Editing a minibinder against a DUF3846 protein

The binder covers a helix near the target's C-terminus, the loop leading into it and a neighbouring patch of strands. The target is a DUF3846 domain-containing protein from Lachnospiraceae, and the binder has 70 residues. All structures and binding outcomes here come from a prediction model, not from measurement.

Target: MNMILKDGTTIPIVDGSYTGAVVLICDTRQALIDTWAQLTPDNLTEVRITRDDDTPLNTLHGAVMDSMQVVTNPDGTLTVHFYLSETITGDVPTDAEYALAGKILLGEEV

Starting binder: SRLREYLYRWFKRNRDAGVSPRESLARLRRGELSPEDREDLGRAKAIILARRLSAADIDRAYAEGDSLLN

Each step edits the best design so far and is compared with it. Residues are the binder's unless marked as the target's.

1. What do Glu5Ser and Leu28Trp do? Glu5 lies against target Tyr18, and Leu28 against target Ala101 and Ile104. The pair is predicted to weaken binding and is dropped. No reliable pose emerges, but tryptophan may be too bulky so close to the target helix.

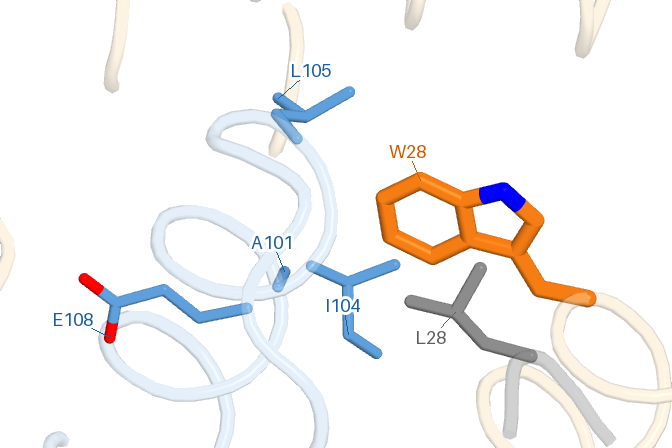
Leu28Trp near target Ala101, Ile104, Leu105 and Glu108; in close-ups, old side chains are gray, new ones orange and target residues blue. The close-ups each come from a single predicted structure, whose polar contacts are dashed; the text follows the consensus of the predictions, so the two can differ.

2. How do Tyr8Gly and Leu41Lys fare? Tyr8 touches target Tyr18 and Tyr98, while Leu41 meets target Leu105. Computed binding goes down sharply, and both edits are discarded. The pose is uncertain; plausibly, glycine removes aromatic packing and destabilizes helix 1, while lysine brings charge to a nonpolar contact.

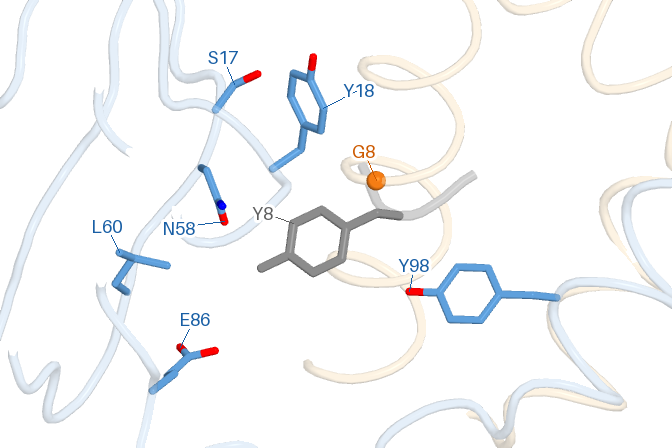
Tyr8Gly, overlaid on the earlier pose, near target Tyr18, Asn58 and Tyr98.

3. What follows from Arg15His and Lys45Ala? Arg15 forms a salt bridge with target Glu86, and Lys45 grazes target Leu105. Computed binding hardly moves, so neither is kept. His15 touches target Ile88 and hydrogen-bonds to the backbone of target Thr89, perhaps offsetting the lost bridge.

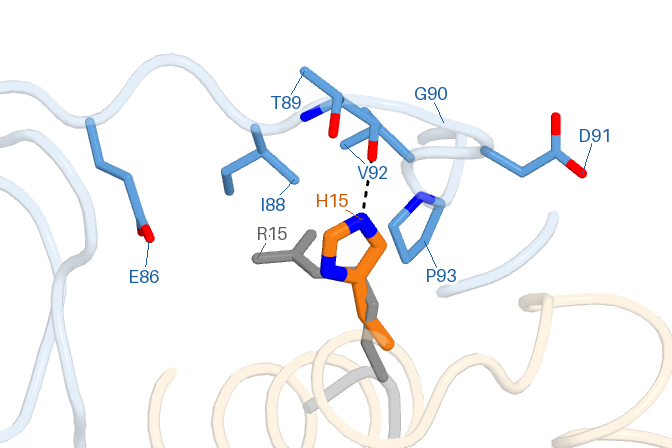
Arg15His near target Glu86, Ile88 and Thr89.

4. What happens with Phe11Trp and Lys12Gln? Phe11 nestles among target Pro93, Glu97, Tyr98 and Ala101. Lys12 hydrogen-bonds to target Asn58 and the Thr59 backbone, and pairs with target Glu86. The edits are predicted to impair binding severely and are dropped. With no dependable pose, an oversized ring and a lost charge are both possible causes.

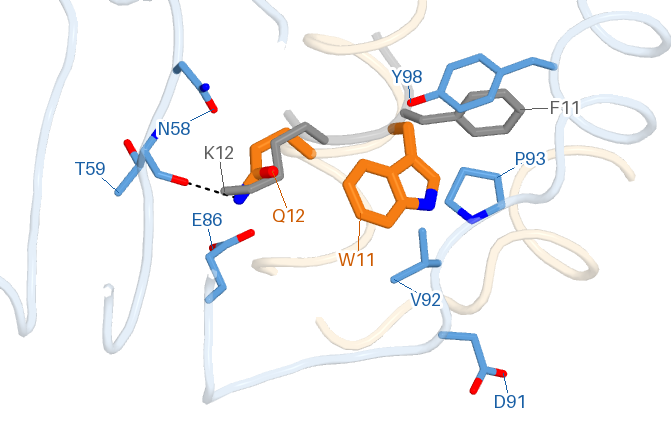
Phe11Trp and Lys12Gln near target Asn58, Glu86, Pro93 and Tyr98.

5. How about Phe11Tyr with Ser20His? Phe11 occupies that same niche, and Ser20, in a loop, brushes target Asp91. Computed binding goes down steeply, so the starting design stays. The binder cannot be placed with confidence, though the niche may lack room for a hydroxyl.

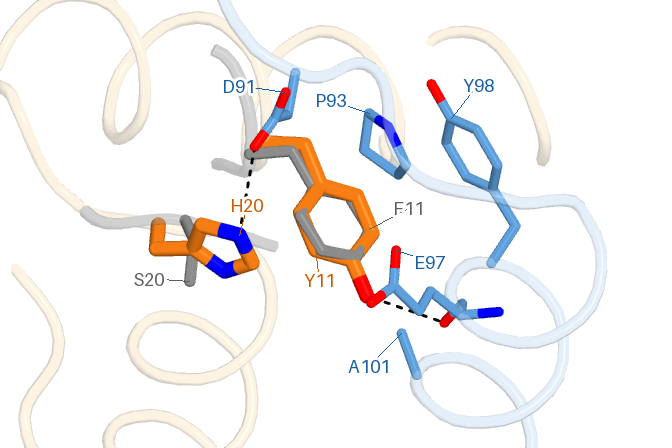
Phe11Tyr near target Pro93, Glu97, Tyr98 and Ala101.

6. What comes of Tyr8Phe and Leu68Phe? Tyr8 rests on target Tyr18 and Tyr98, while Leu68, in the tail, has no lasting target contact. The pair is predicted to strengthen binding and gives the new best design so far. Phe8 meets target Ser17, Tyr18 and Asn58, Phe68 makes no stable contact, and Glu5 gains a salt bridge with target Arg51. Losing the hydroxyl may let the ring settle better, although neither edit is tested alone.

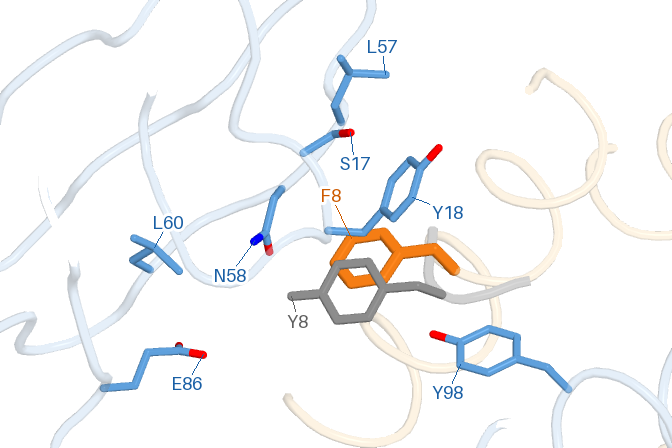
Tyr8Phe near target Ser17, Tyr18, Asn58 and Tyr98.

7. What do Arg2Tyr and Phe11Asn change? Arg2 touches the like-charged target Arg51, and Phe11 lies between the target's loop and helix. Computed binding goes down a long way, and the pair is discarded. Tyr2 loses touch with the target, while Asn11 keeps target Pro93 and Tyr98 but not Glu97 or Ala101. A small polar group probably fills this niche poorly.

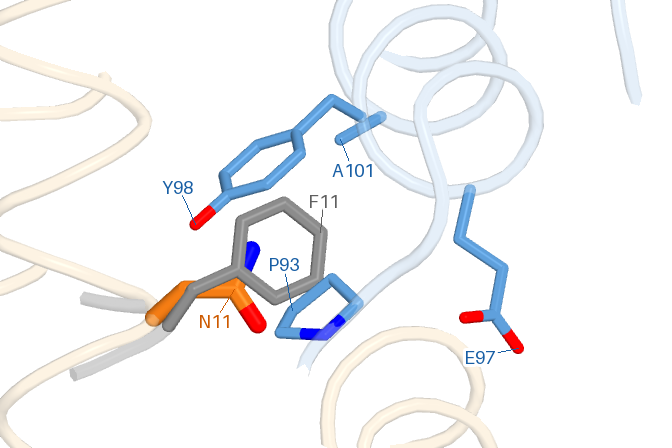
Phe11Asn near target Pro93, Glu97, Tyr98 and Ala101.

8. How do Phe11Val and Lys45Arg fare? Phe11 spans target Pro93 to Ala101, and Lys45 now leans on target Leu105. The edits are predicted to weaken binding greatly and are dropped. No trustworthy pose results; valine is nonpolar but may be too short to replace the ring.

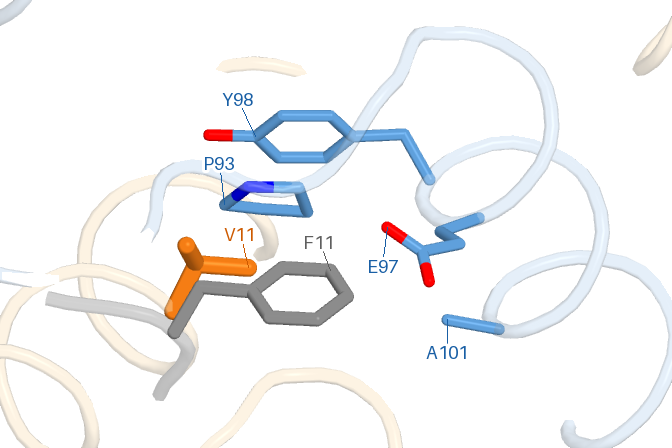
Phe11Val near target Pro93, Glu97, Tyr98 and Ala101.

9. What if Phe11Val comes with Ile58Val? Phe11 sits in its niche, and Ile58, in helix 4, contacts target Ala99, Gly102 and Lys103. Computed binding goes down heavily, the pose is unresolved, and neither edit stays. Large losses with different companion edits point to position 11 as the likely cause.

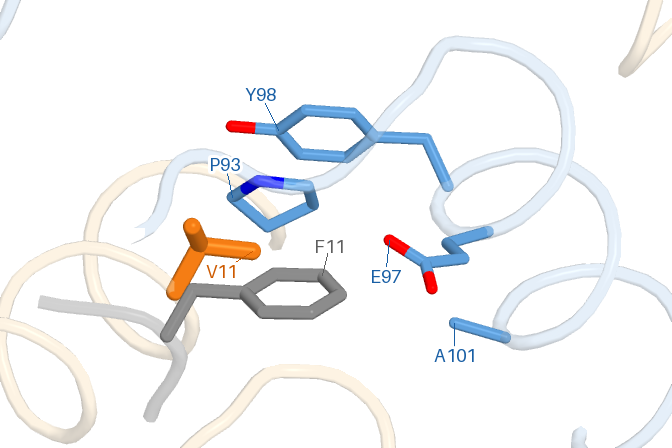
Phe11Val beside target Pro93, Glu97, Tyr98 and Ala101.

10. What follows from Phe8Tyr and Ala44Ile? Phe8 touches target Ser17, Tyr18 and Asn58, while Ala44 just reaches target Leu105. The pair is predicted to impair binding and is set aside. Tyr8 hydrogen-bonds to target Asn58 but loses Ser17, and Ile44 presses on target Leu105. The added contacts do not explain the decline, which nonetheless fits a preference for phenylalanine at position 8.

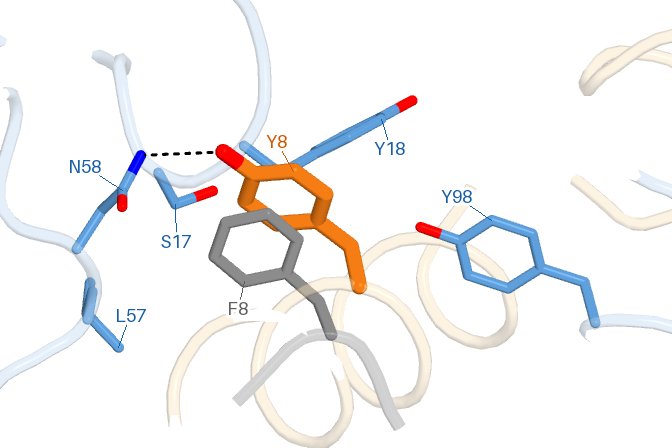
Phe8Tyr near target Ser17, Tyr18 and Asn58.

11. What happens with Arg2Tyr and Ile48His? Arg2 lies by target Arg51, and Ile48, in helix 3, covers target Gly102, Leu105 and Leu106. Computed binding goes down, so both are dropped. Tyr2 has no lasting contact, His48 retains only target Leu106, and Glu5 loses its salt bridge. A polar ring may suit this nonpolar patch poorly.

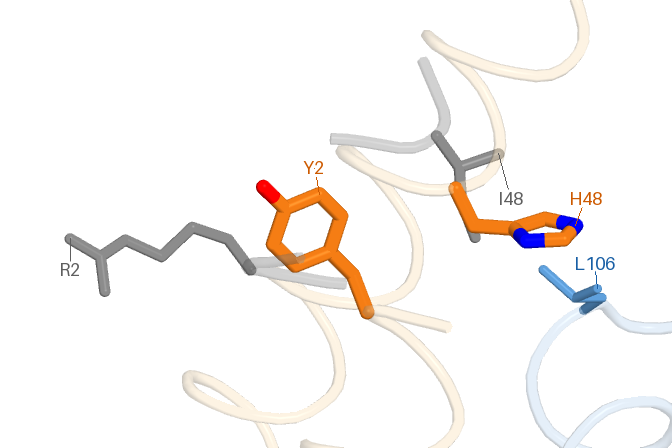
Ile48His and Arg2Tyr with target Leu106, the old binder overlaid on the new pose.

12. How about Ile58Val with Tyr62Phe? Ile58 meets target Ala99, Gly102 and Lys103, while Tyr62, in a loop, meets target Asp95, Tyr98 and Ala99. Predicted binding is about the same, and the best design so far stands. Both new residues keep those contacts, suggesting that the removed methyl and hydroxyl matter little here.

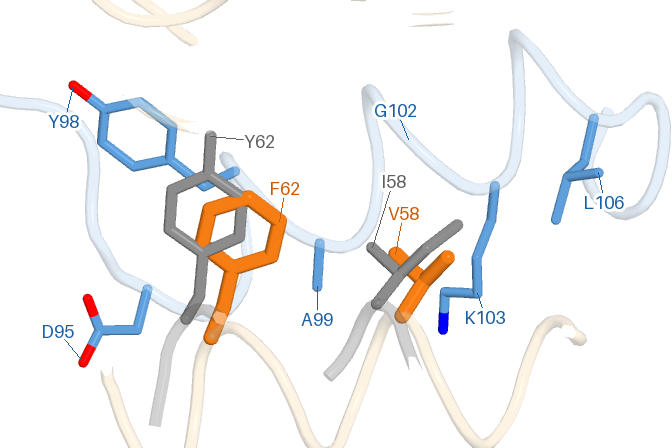
Ile58Val and Tyr62Phe near target Asp95, Tyr98, Ala99, Gly102 and Lys103.

13. What comes of Leu7Met and Phe8Trp? Leu7 touches target Tyr98, and Phe8 target Ser17, Tyr18 and Asn58. The edits are predicted to weaken binding and are discarded. Met7 adds target Ala101, but Trp8 trades the old contacts for target Pro93. The larger ring probably does not fit the original site.

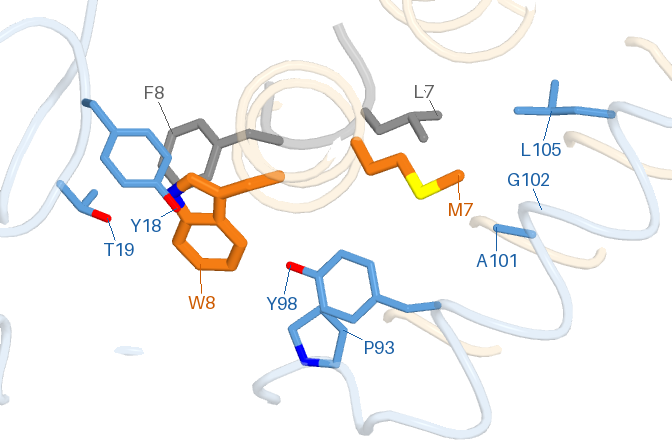
Phe8Trp and Leu7Met near target Tyr18, Pro93, Tyr98 and Ala101.

14. What do Lys12Asp and Ile48Leu do? Lys12 engages target Asn58, Thr59 and Glu86, and Ile48 covers target Gly102, Leu105 and Leu106. Computed binding goes down, and neither is kept. Leu48 preserves its contacts, whereas Asp12 only skims target His61. Reversing the charge near target Glu86 is the likelier cause.

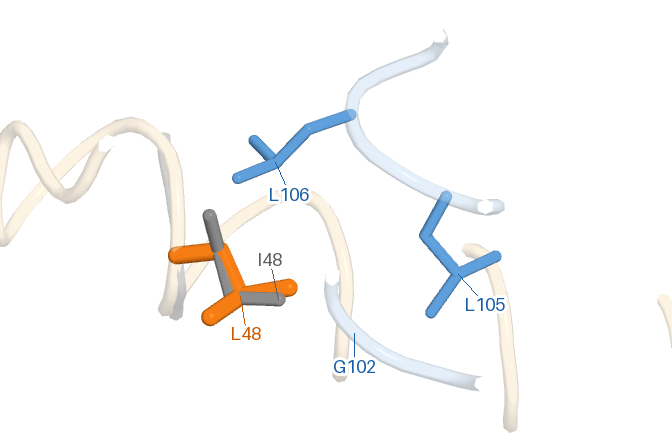
Ile48Leu near target Gly102, Leu105 and Leu106.

15. How do Arg4Leu and Arg22Lys fare? Arg4 lightly touches target Tyr18, and Arg22 brushes target Glu97. Computed binding stays roughly level, so the edits are left behind. Leu4 rests more fully on target Tyr18 and Lys22 remains marginal; both positions may be too peripheral to matter much.

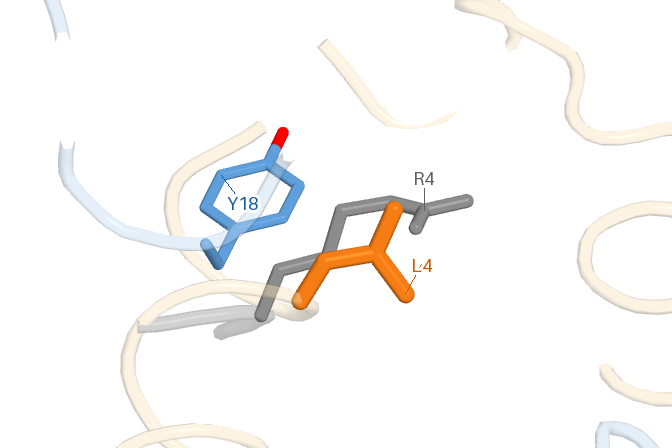
Arg4Leu beside target Tyr18.

16. What follows from Tyr62Phe and Leu69Ala? Tyr62 contacts target Asp95, Tyr98 and Ala99, while Leu69, in the tail, has no stable partner. The pair is predicted to improve binding greatly and is carried forward. Phe62 keeps the same neighbours, Ala69 touches target Asp15 and hydrogen-bonds to it through its own backbone, and Arg4 pairs with target Asp95. Since step 12 includes Tyr62Phe with little effect, the smaller Ala69 may be what helps, letting the tail dock, though it is never tested alone.

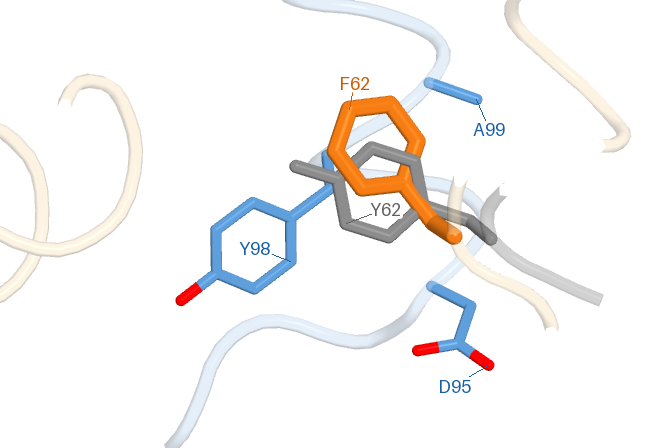
Tyr62Phe near target Asp95, Tyr98 and Ala99.

The best design overall comes from step 16 and carries Tyr8Phe, Tyr62Phe, Leu68Phe and Leu69Ala. It is predicted to bind far more strongly than the start, with a confidently modelled interface.

Final binder: SRLREYLFRWFKRNRDAGVSPRESLARLRRGELSPEDREDLGRAKAIILARRLSAADIDRAFAEGDSFAN

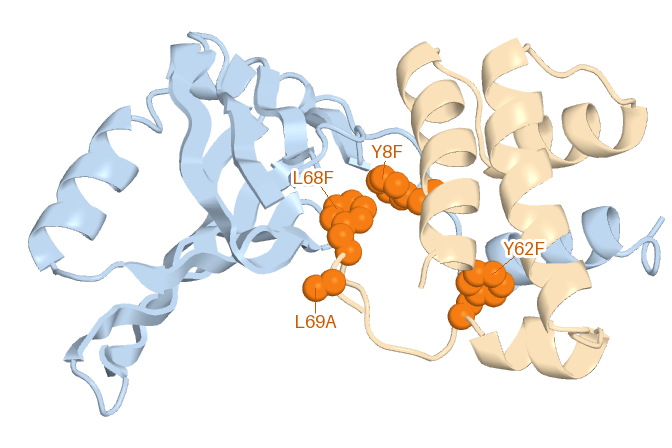
The final complex, with the target pale blue, the binder pale orange and side chains differing from the start as orange spheres.

What does this target want from a binder? The predictions favor phenylalanine at position 11, among target Pro93, Glu97, Tyr98 and Ala101, and at position 8, beside target Tyr18 and Asn58. They also favor lysine at position 12, facing target Glu86, and nonpolar side chains at 28, 41, 48 and 58 along the target helix. An aromatic ring suits position 62. In the final model, the tail extends the interface: Phe68 lies among target residues including Tyr18, Ile49 and Leu57, with a small Ala69 next to target Asp15.

Because the edits come in pairs, individual effects remain inferences. The predictions argue most strongly against replacing Phe11, whether with larger, smaller or more polar residues. They also disfavor glycine or tryptophan at 8, loss of the positive charge at 12, and charged or polar groups against target Leu105 and Leu106 at positions 41 and 48.